Nanobody substitutions against a FeoA-like domain

A leucine set between a proline and a glycine marks one loop of the target, a ferrous iron transporter FeoA-like domain-containing protein from Pseudomonadota. The binder is a 122-residue nanobody. All structures and binding effects described here are computed, and none has been measured.

Target sequence: MSEEAEIESDIGKIYRILSLRKCPLSQRVSLYTRGIIPGKEIRLRQISPLGDPLIVEINQQTFAINRDMWSCFDLEECRS

Starting nanobody: QVQLVESGGGVVQAGGSLRLSCAASGSDFEITSMAWYRQAPGNVRRLVAAIRSSTGRTNYEDSVRGRFTISRDNAENTVSLQMNSLKPEDTAIYYCNVVIKPPDGVFFEESWGQGTQVTVSS

Backbone model:
């Protein structure tokens, strides 16, 4: 994956999901059923010891997601 | 759903050995990785060793490298941790962890054992 080293720099940052249109439809349906939709904030908490899955926080819930999913989210870093 | 059964903990003198086992049971699941974590009193749970089921690739905490060996039996969905040259600082509750291949390609599922006590006396 071309972004593997850059994912580690994203740890701890909070992002807003702008769109999921780059995600395949079947995966997008799974995200929607969990309330993961545009407008929600997502935080990358950590990367599992063997490099996959990623541990993310959305709506104060923790999820273990496929590493490839991070690259298909259209994200904007949240600033205050 | 995956259920984990841990065994092999106990009390041993420093320099001794123990072997932990964790068997995953249930139907219609595929394990991608298995791991052992430990938590000493007053500390956070930390990785001890992990193994990827498909390749056998391992990752060990530095303090156990060379003393502990993680191994798997994919046919029985069992992971073992052989612990040699045990030290008092290895005293902790040891937890089995499994990661299951996501059915939808998005969300991995984790399952944890209830923990087994290992106590190393000096």
């Amino acid at each position: 994956m071309s972004e593997e080293a850059e994912i580690e720099s994203d740890i701890g940052k909070i992002y807003r999901i702008l769109s999921l249109r780059k995600c395949p439809l079947s995966q997008r349906v799974s995200l929607y059923t969990r309330g993961i939709i545009p407008g929600k904030e997502i935080r990358l908490r950590q990367i599992s010891p063997l490099g996959d899955p990623l541990i993310v926080e959305i709506n104060q819930q923790t999820f273990a997601i496929n590493r490839d999913m991070w690259s298909c989210f259209d994200l904007e870093e949240c600033r205050s | 759903q995956v259920q984990l059964v841990e065994s092999g903990g106990g009390v041993v003198q420093a320099g001794g050995s123990l072997r932990l086992s964790c068997a995953a049971s249930g139907s219609d699941f595929e394990i991608t990785s298995m791991a052992w974590y430990r938590q000493a009193p007053g500390n956070v749970r930390r990785l001890v060793a992990a193994i990827r089921s498909s390749t056998g690739r391992t990752n060990y905490e530095d303090s156990v490298r060379g003393r502990f060996t993680i191994s798997r039996d994919n046919a029985e969905n069992t992971v073992s941790l052989q612990m040699n040259s045990l030290k008092p600082e290895d005293t902790a509750i040891y937890y089995c962890n499994v990661v299951i291949k996501p059915p939808d390609g998005v969300f991995f599922e984790e399952s944890w054992g209830q923990g087994t006590q290992v106590t190393v006396s000096s």

Numbering is sequential along each chain, with no antibody scheme. Each mutant is made from the template, the best design so far, and compared with it. The first template is the starting nanobody, which has no reliably modelled position on the target.

G105A adds a methyl group to Gly105 in the binder's CDR3, which has no dependable contacts yet. The mutant ranks worse and is dropped. Its placement remains uncertain, so contacts cannot explain the drop.

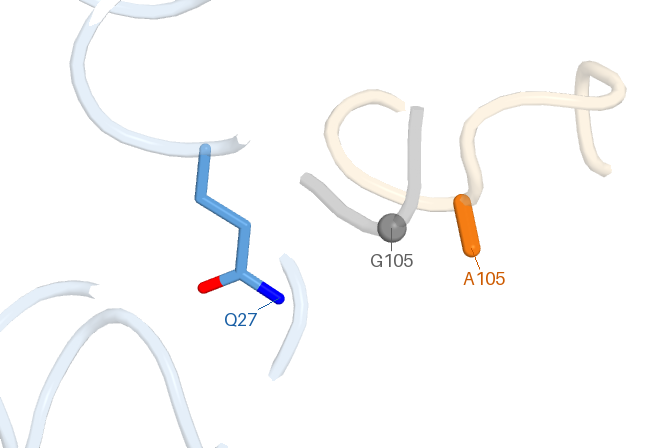
G105A near target Gln27, with the old side chain gray, the new one orange and target residues blue. Throughout, dashed lines are the polar contacts of just the one model drawn; a bond that most other predictions lack is treated as absent in the text.

V106M lengthens the neighboring Val106, whose partners are likewise undefined. Predicted affinity is lower, and the template stays. Again no clear binding mode emerges.

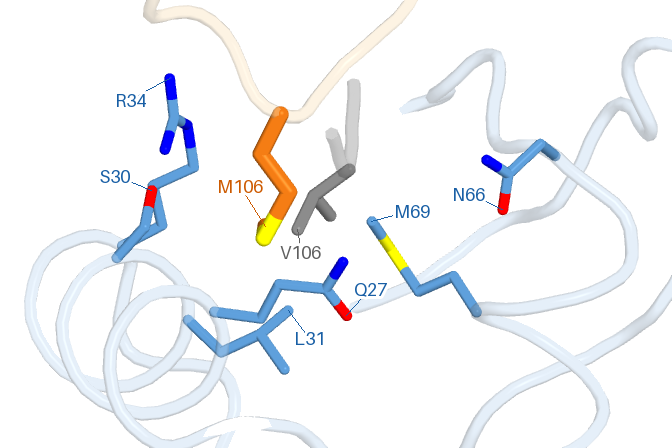
V106M with target Gln27, Ser30, Leu31, Arg34, Asn66 and Met69.

F108Y adds a hydroxyl to CDR3 Phe108, also without assignable contacts. This mutant ranks better and becomes the template. The complex now takes a defined shape: Tyr108 hydrogen-bonds to target Asp52, lies against Pro53, Ala64, Ile65 and Asn66, and pairs its backbone with that of Ala64. The hydroxyl probably anchors the ring by giving the aspartate a partner.

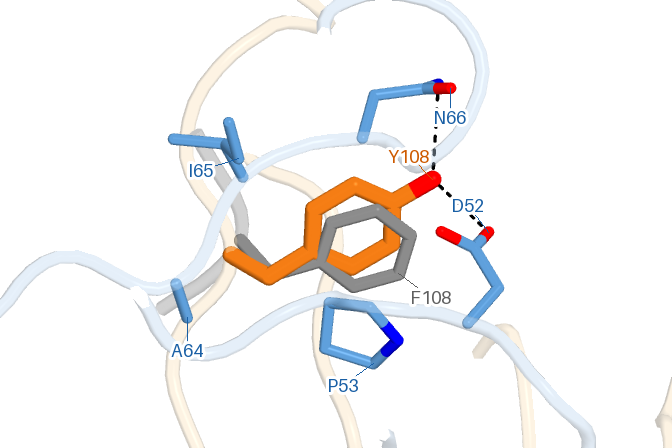
F108Y with target Asp52, Pro53, Ala64, Ile65 and Asn66.

V106A/F107N changes two CDR3 residues. Val106 rests on target Gln27, Ser30 and Leu31 and shares a backbone hydrogen bond with Asn66, while Phe107 contacts Ser30, Leu31, Arg34, Ile36, Phe63 and Ile65. The mutant is a far poorer predicted binder and is discarded. The defined binding mode disappears, plausibly because both substitutions withdraw nonpolar surface from a largely hydrophobic patch.

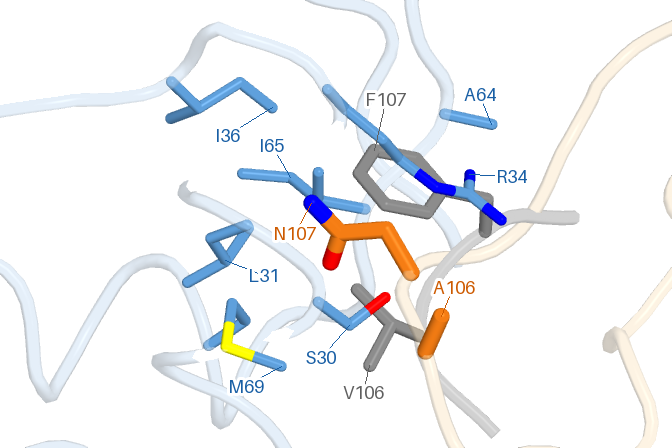
V106A/F107N with target Ser30, Leu31, Arg34, Ile36, Ala64, Ile65 and Met69.

R52S/V106P replaces Val106 along with CDR2 Arg52, which lies against target Leu50 and hydrogen-bonds to its backbone. The pair is predicted to destabilize the complex and is not kept. Ser52 only grazes target Leu50. Pro106 meets target Gln27, Ser30 and Met69 but, lacking an amide hydrogen, cannot donate a backbone bond, and the pairing with Asn66 is gone. Tyr108 also loses its bond to target Asp52. Either substitution could be responsible.

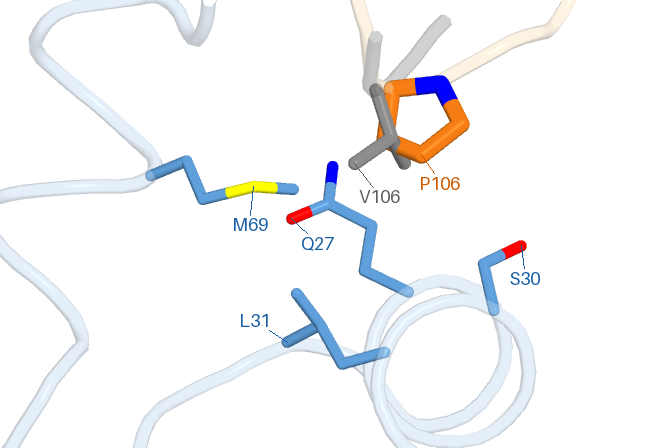
V106P with target Gln27, Ser30, Leu31 and Met69.

I51V/G105F alters CDR2 Ile51, which brushes target Leu50, and Gly105, in faint contact with target Gln27 and Asn66. Predicted affinity is much lower, so the template stands. The nanobody has no dependable placement. A ring may be hard to fit where glycine lets the loop turn, but the two effects are not separated.

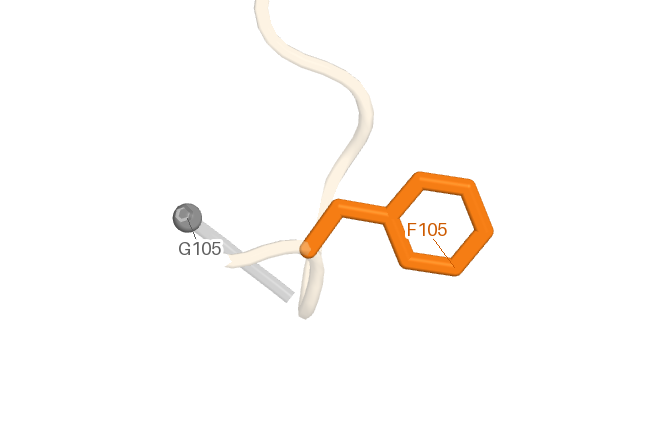
G105F, with no target residue close enough to draw.

R52V alone replaces the binder arginine that touches target Leu50 and bonds to its backbone. It ranks far worse and is set aside. The model no longer settles on a binding mode. Neither valine nor serine has arginine's reach, which likely matters here, though the contacts do not explain why the serine double mutant suffered less.

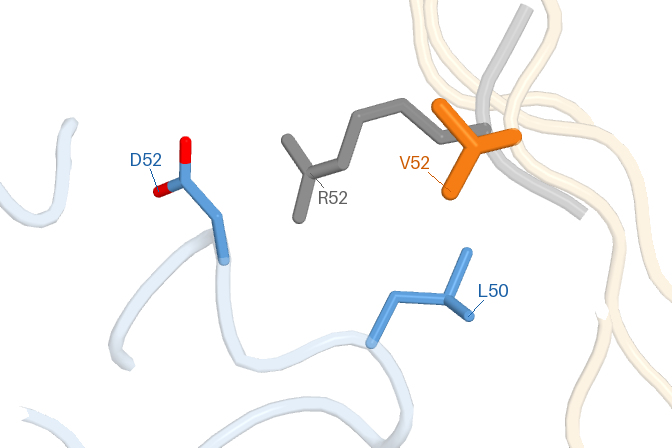
R52V with target Leu50 and Asp52.

G105L/F107K enlarges the lightly engaged Gly105 and puts a charge in place of Phe107, the ring spanning the target's helix and strand. The result is a much poorer predicted binder, also dropped. No reliable interface remains. Lysine would be ill suited to nonpolar residues beside target Arg34, and leucine may strain the loop.

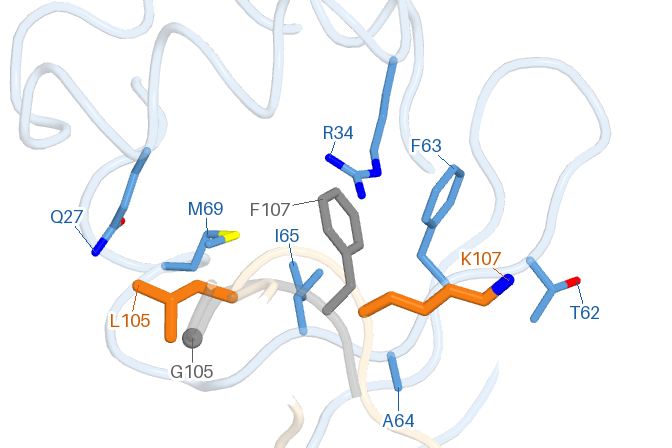
G105L/F107K with target Gln27, Arg34, Thr62, Phe63, Ala64, Ile65 and Met69.

I51L/V99F changes Ile51, at the fringe of target Leu50, and CDR3 Val99, which touches target Pro53. The ranking is about the same, and the template is retained. Leu51 stays marginal, while Phe99 reaches target Ala64 as well as Pro53. Binder Arg57 takes over from Arg52 in lying against target Leu50. There seems to be room for the ring, without a net benefit.

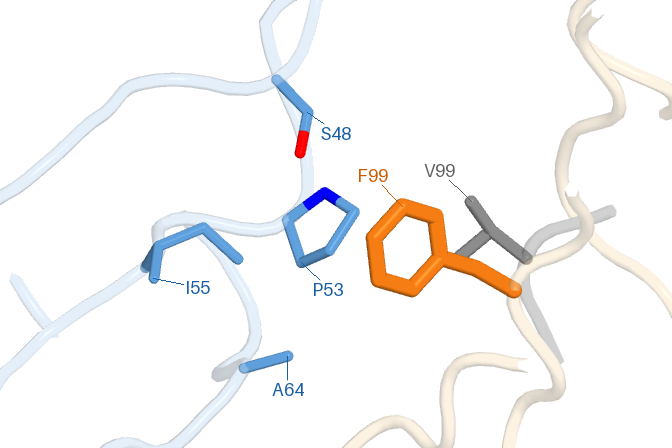
V99F with target Ser48, Pro53, Ile55 and Ala64.

T32N/E110Y replaces CDR1 Thr32 and CDR3 Glu110, neither in steady contact with the target. Predicted affinity is higher, and both substitutions enter the template. Asn32 just skims target Asp52 and Pro53. Tyr110 hydrogen-bonds to target Ser48 and covers Pro53, Ile55 and Ala64. A ring with a polar tip suits this mixed surface and is the likelier contributor, although it is not tested alone.

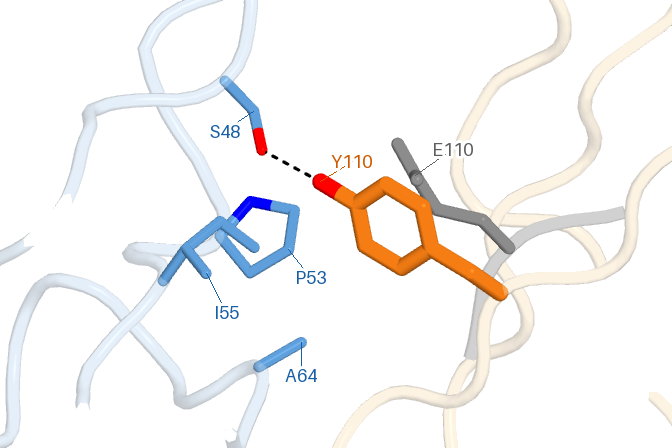
E110Y with target Ser48, Pro53, Ile55 and Ala64.

Y108I removes the binder ring that bonds to target Asp52 and lies along Pro53 and Ala64 to Asn66. The substitution is predicted to destabilize the complex greatly and is rejected. The nanobody loses its defined position. Like the original phenylalanine, isoleucine offers nothing to the aspartate, suggesting that hydrophobicity alone is insufficient.

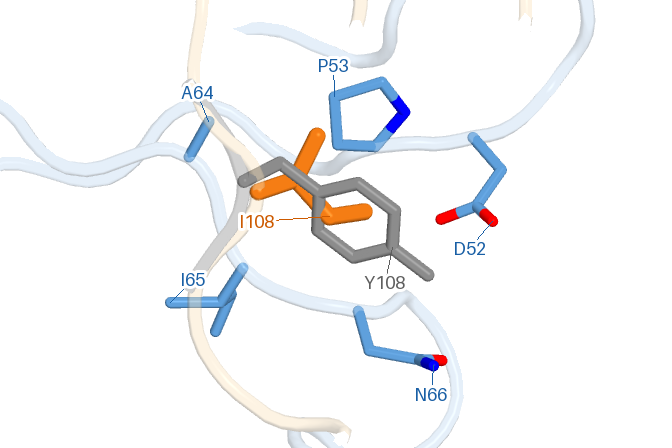
Y108I with target Asp52, Pro53, Ala64, Ile65 and Asn66.

A50L enlarges CDR2 Ala50, which touches target Leu50. Predicted affinity hardly moves, so alanine stays. The new leucine also reaches target Pro49, and binder Arg57 and Asn59 gain contact with target Leu50. However, Asn59 loses its bond to the Pro49 backbone and Tyr110 leaves target Ile55. Gains and losses appear to cancel.

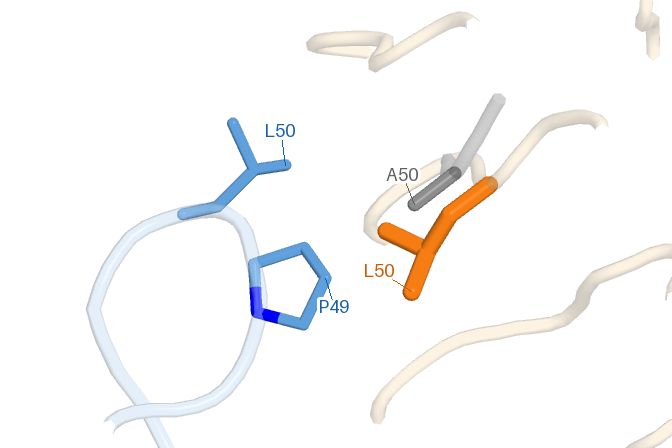
A50L with target Pro49 and Leu50.

F107D/Y110R puts charges in place of two binder rings, Phe107 on the hydrophobic patch and Tyr110 beside target Ser48, Pro53, Ile55 and Ala64. The mutant ranks worse and is not carried forward. Asp107 keeps only target Arg34 and Phe63, adding a backbone bond with Ala64, and Arg110 keeps only Ile55. The loop shifts: binder Asp104 forms a salt bridge with target Arg34 and Tyr108 bonds to Asn66, while Gly105 and Val106 lose their bonds to Asn66. The new polar contacts apparently fail to replace the aromatic ones.

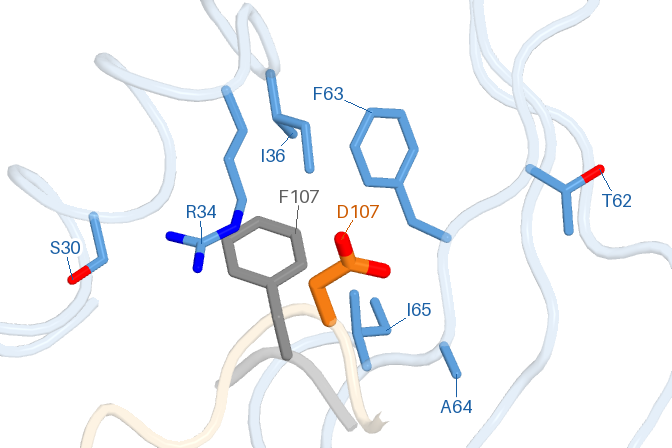
F107D with target Ser30, Arg34, Ile36, Thr62, Phe63, Ala64 and Ile65.

R57I/P102L changes CDR2 Arg57, which hydrogen-bonds to the backbone of target Leu50, and CDR3 Pro102, which has no steady partner. This is a better predicted binder and becomes the template. Ile57 only brushes target Leu50, and Leu102 only brushes Arg34. Such faint contacts do not explain the gain, though replacing proline might let CDR3 settle more easily.

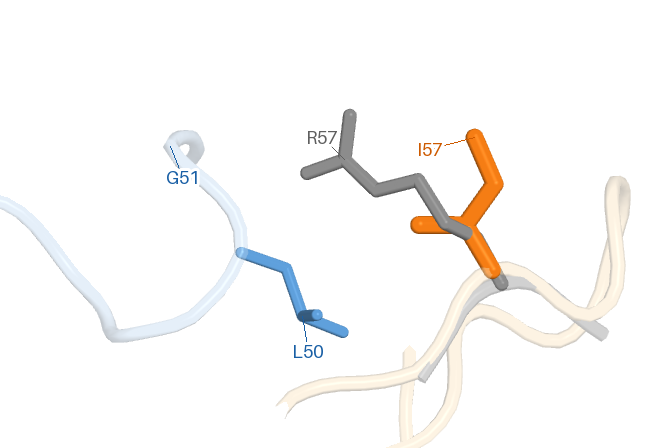
R57I with target Leu50 and Gly51.

Y108W puts a larger ring in place of the tyrosine bonded to target Asp52. Predicted affinity falls sharply, and tyrosine stays. Trp108 keeps the contacts with target Pro53 and Ala64 to Asn66, including the backbone pairing, but touches Asp52 without a hydrogen bond. Together with phenylalanine and isoleucine, this points to the tyrosine hydroxyl as the feature that matters.

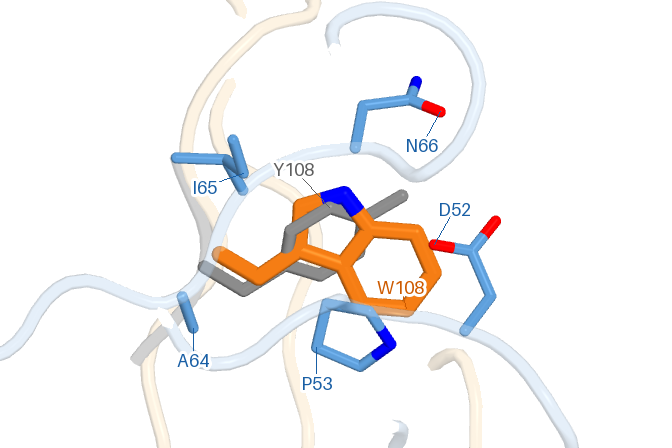
Y108W with target Asp52, Pro53, Ala64, Ile65 and Asn66.

I57R/K101I restores arginine at Ile57, on the edge of target Leu50, and replaces CDR3 Lys101, which makes no lasting contact. The mutant ranks about level with the template, which is kept. Arg57 lies against target Leu50 and regains its backbone bond, while Ile101 finds no partner. The recovered bond seems to add little.

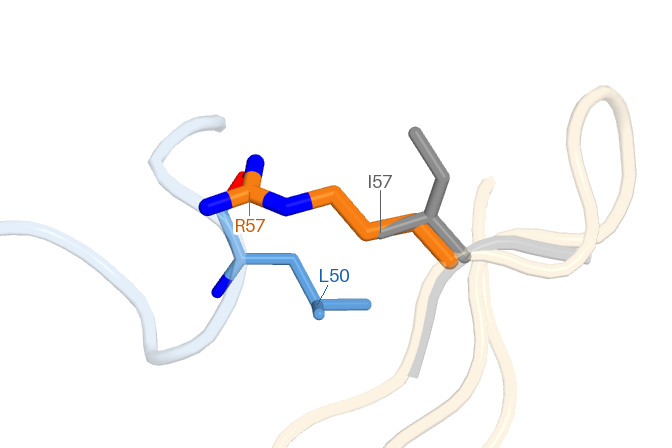
I57R with target Leu50.

D28T/K101I removes two charges, CDR1 Asp28 and Lys101, both without steady target contacts. Predicted affinity is essentially unchanged, and neither substitution is adopted. Both new residues stay off the interface, which probably explains the indifference, although Tyr108 gains some packing against target Asp52.

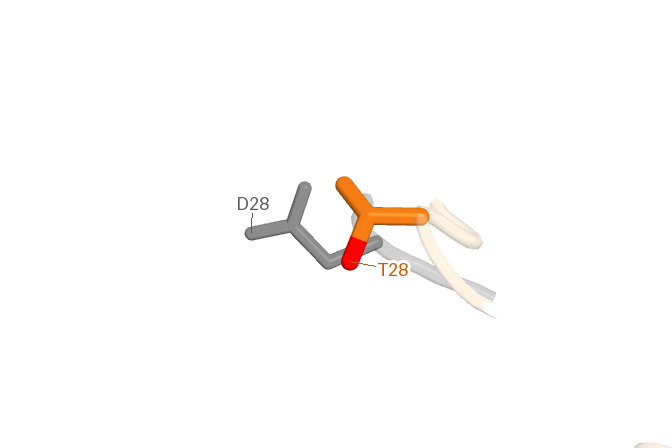
D28T, with no target residue near enough to draw.

I57R by itself replaces the isoleucine that brushes target Leu50. It is neither a better nor a poorer predicted binder, so Ile57 stays. Arg57 again bonds to the backbone of target Leu50. Because this mutant keeps Leu102 and holds its rank, the earlier gain from R57I/P102L most likely comes from P102L.

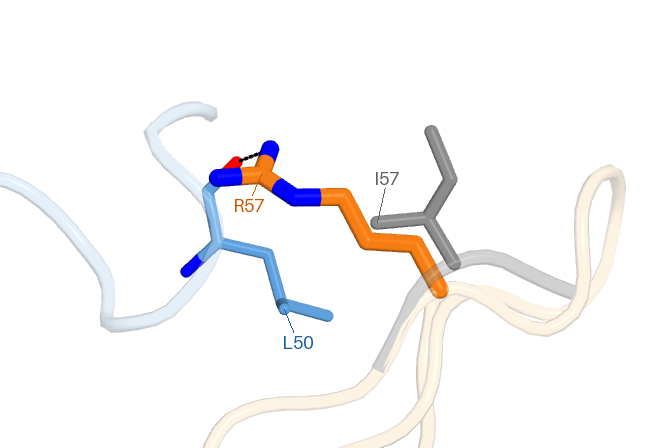
I57R alone, with target Leu50.

E30P/K101I changes CDR1 Glu30 and Lys101, neither of which holds a target contact. The ranking is much the same, and the template stands. Pro30 and Ile101 are also unengaged, consistent with tolerant positions outside the interface.

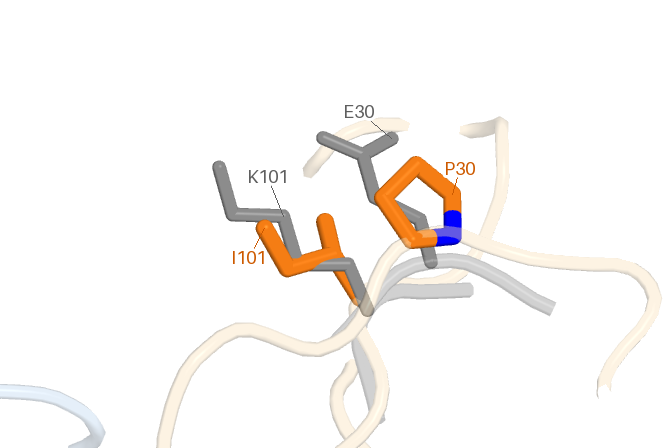
E30P/K101I, with no target residue within drawing range.

The best design overall carries T32N/R57I/P102L/F108Y/E110Y. It ranks far better than the start, and its interface is predicted with confidence.

Final nanobody: QVQLVESGGGVVQAGGSLRLSCAASGSDFEINSMAWYRQAPGNVRRLVAAIRSSTGITNYEDSVRGRFTISRDNAENTVSLQMNSLKPEDTAIYYCNVVIKLPDGVFYEYSWGQGTQVTVSS

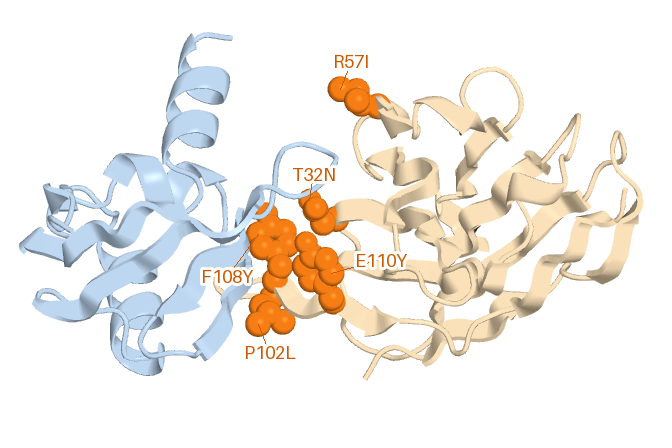
The final complex, with the target pale blue, the binder pale orange and side chains that differ from the start as orange spheres.

The predictions favor a binder whose CDR3 carries most of the interface. Tyrosine is preferred at 108, bonding to target Asp52 and pairing its backbone with Ala64. Phenylalanine at 107 suits the patch around target Leu31, Ile36, Phe63 and Ile65, and valine at 106 meets Gln27, Leu31 and Met69 while pairing with Asn66. A second tyrosine at 110 fits target Ser48, Pro53 and Ile55. Glycine appears best at 105, and leucine is favored over proline at 102 despite making little contact.

At the target's Pro49 and Leu50 loop, the models favor binder Arg52 for its reach and backbone hydrogen bonds, supported by Leu47, Ala50 and Asn59. Binder positions 28, 30, 57 and 101 look tolerant, and extra bulk at 50 or 99 brings no evident gain. The predictions argue against shortening Arg52 or exchanging Tyr108 for a residue without its hydroxyl. Mostly on the evidence of double mutants, they also disfavor bulk at 105, a smaller residue or proline at 106, and polar or charged replacements for the rings at 107 and 110.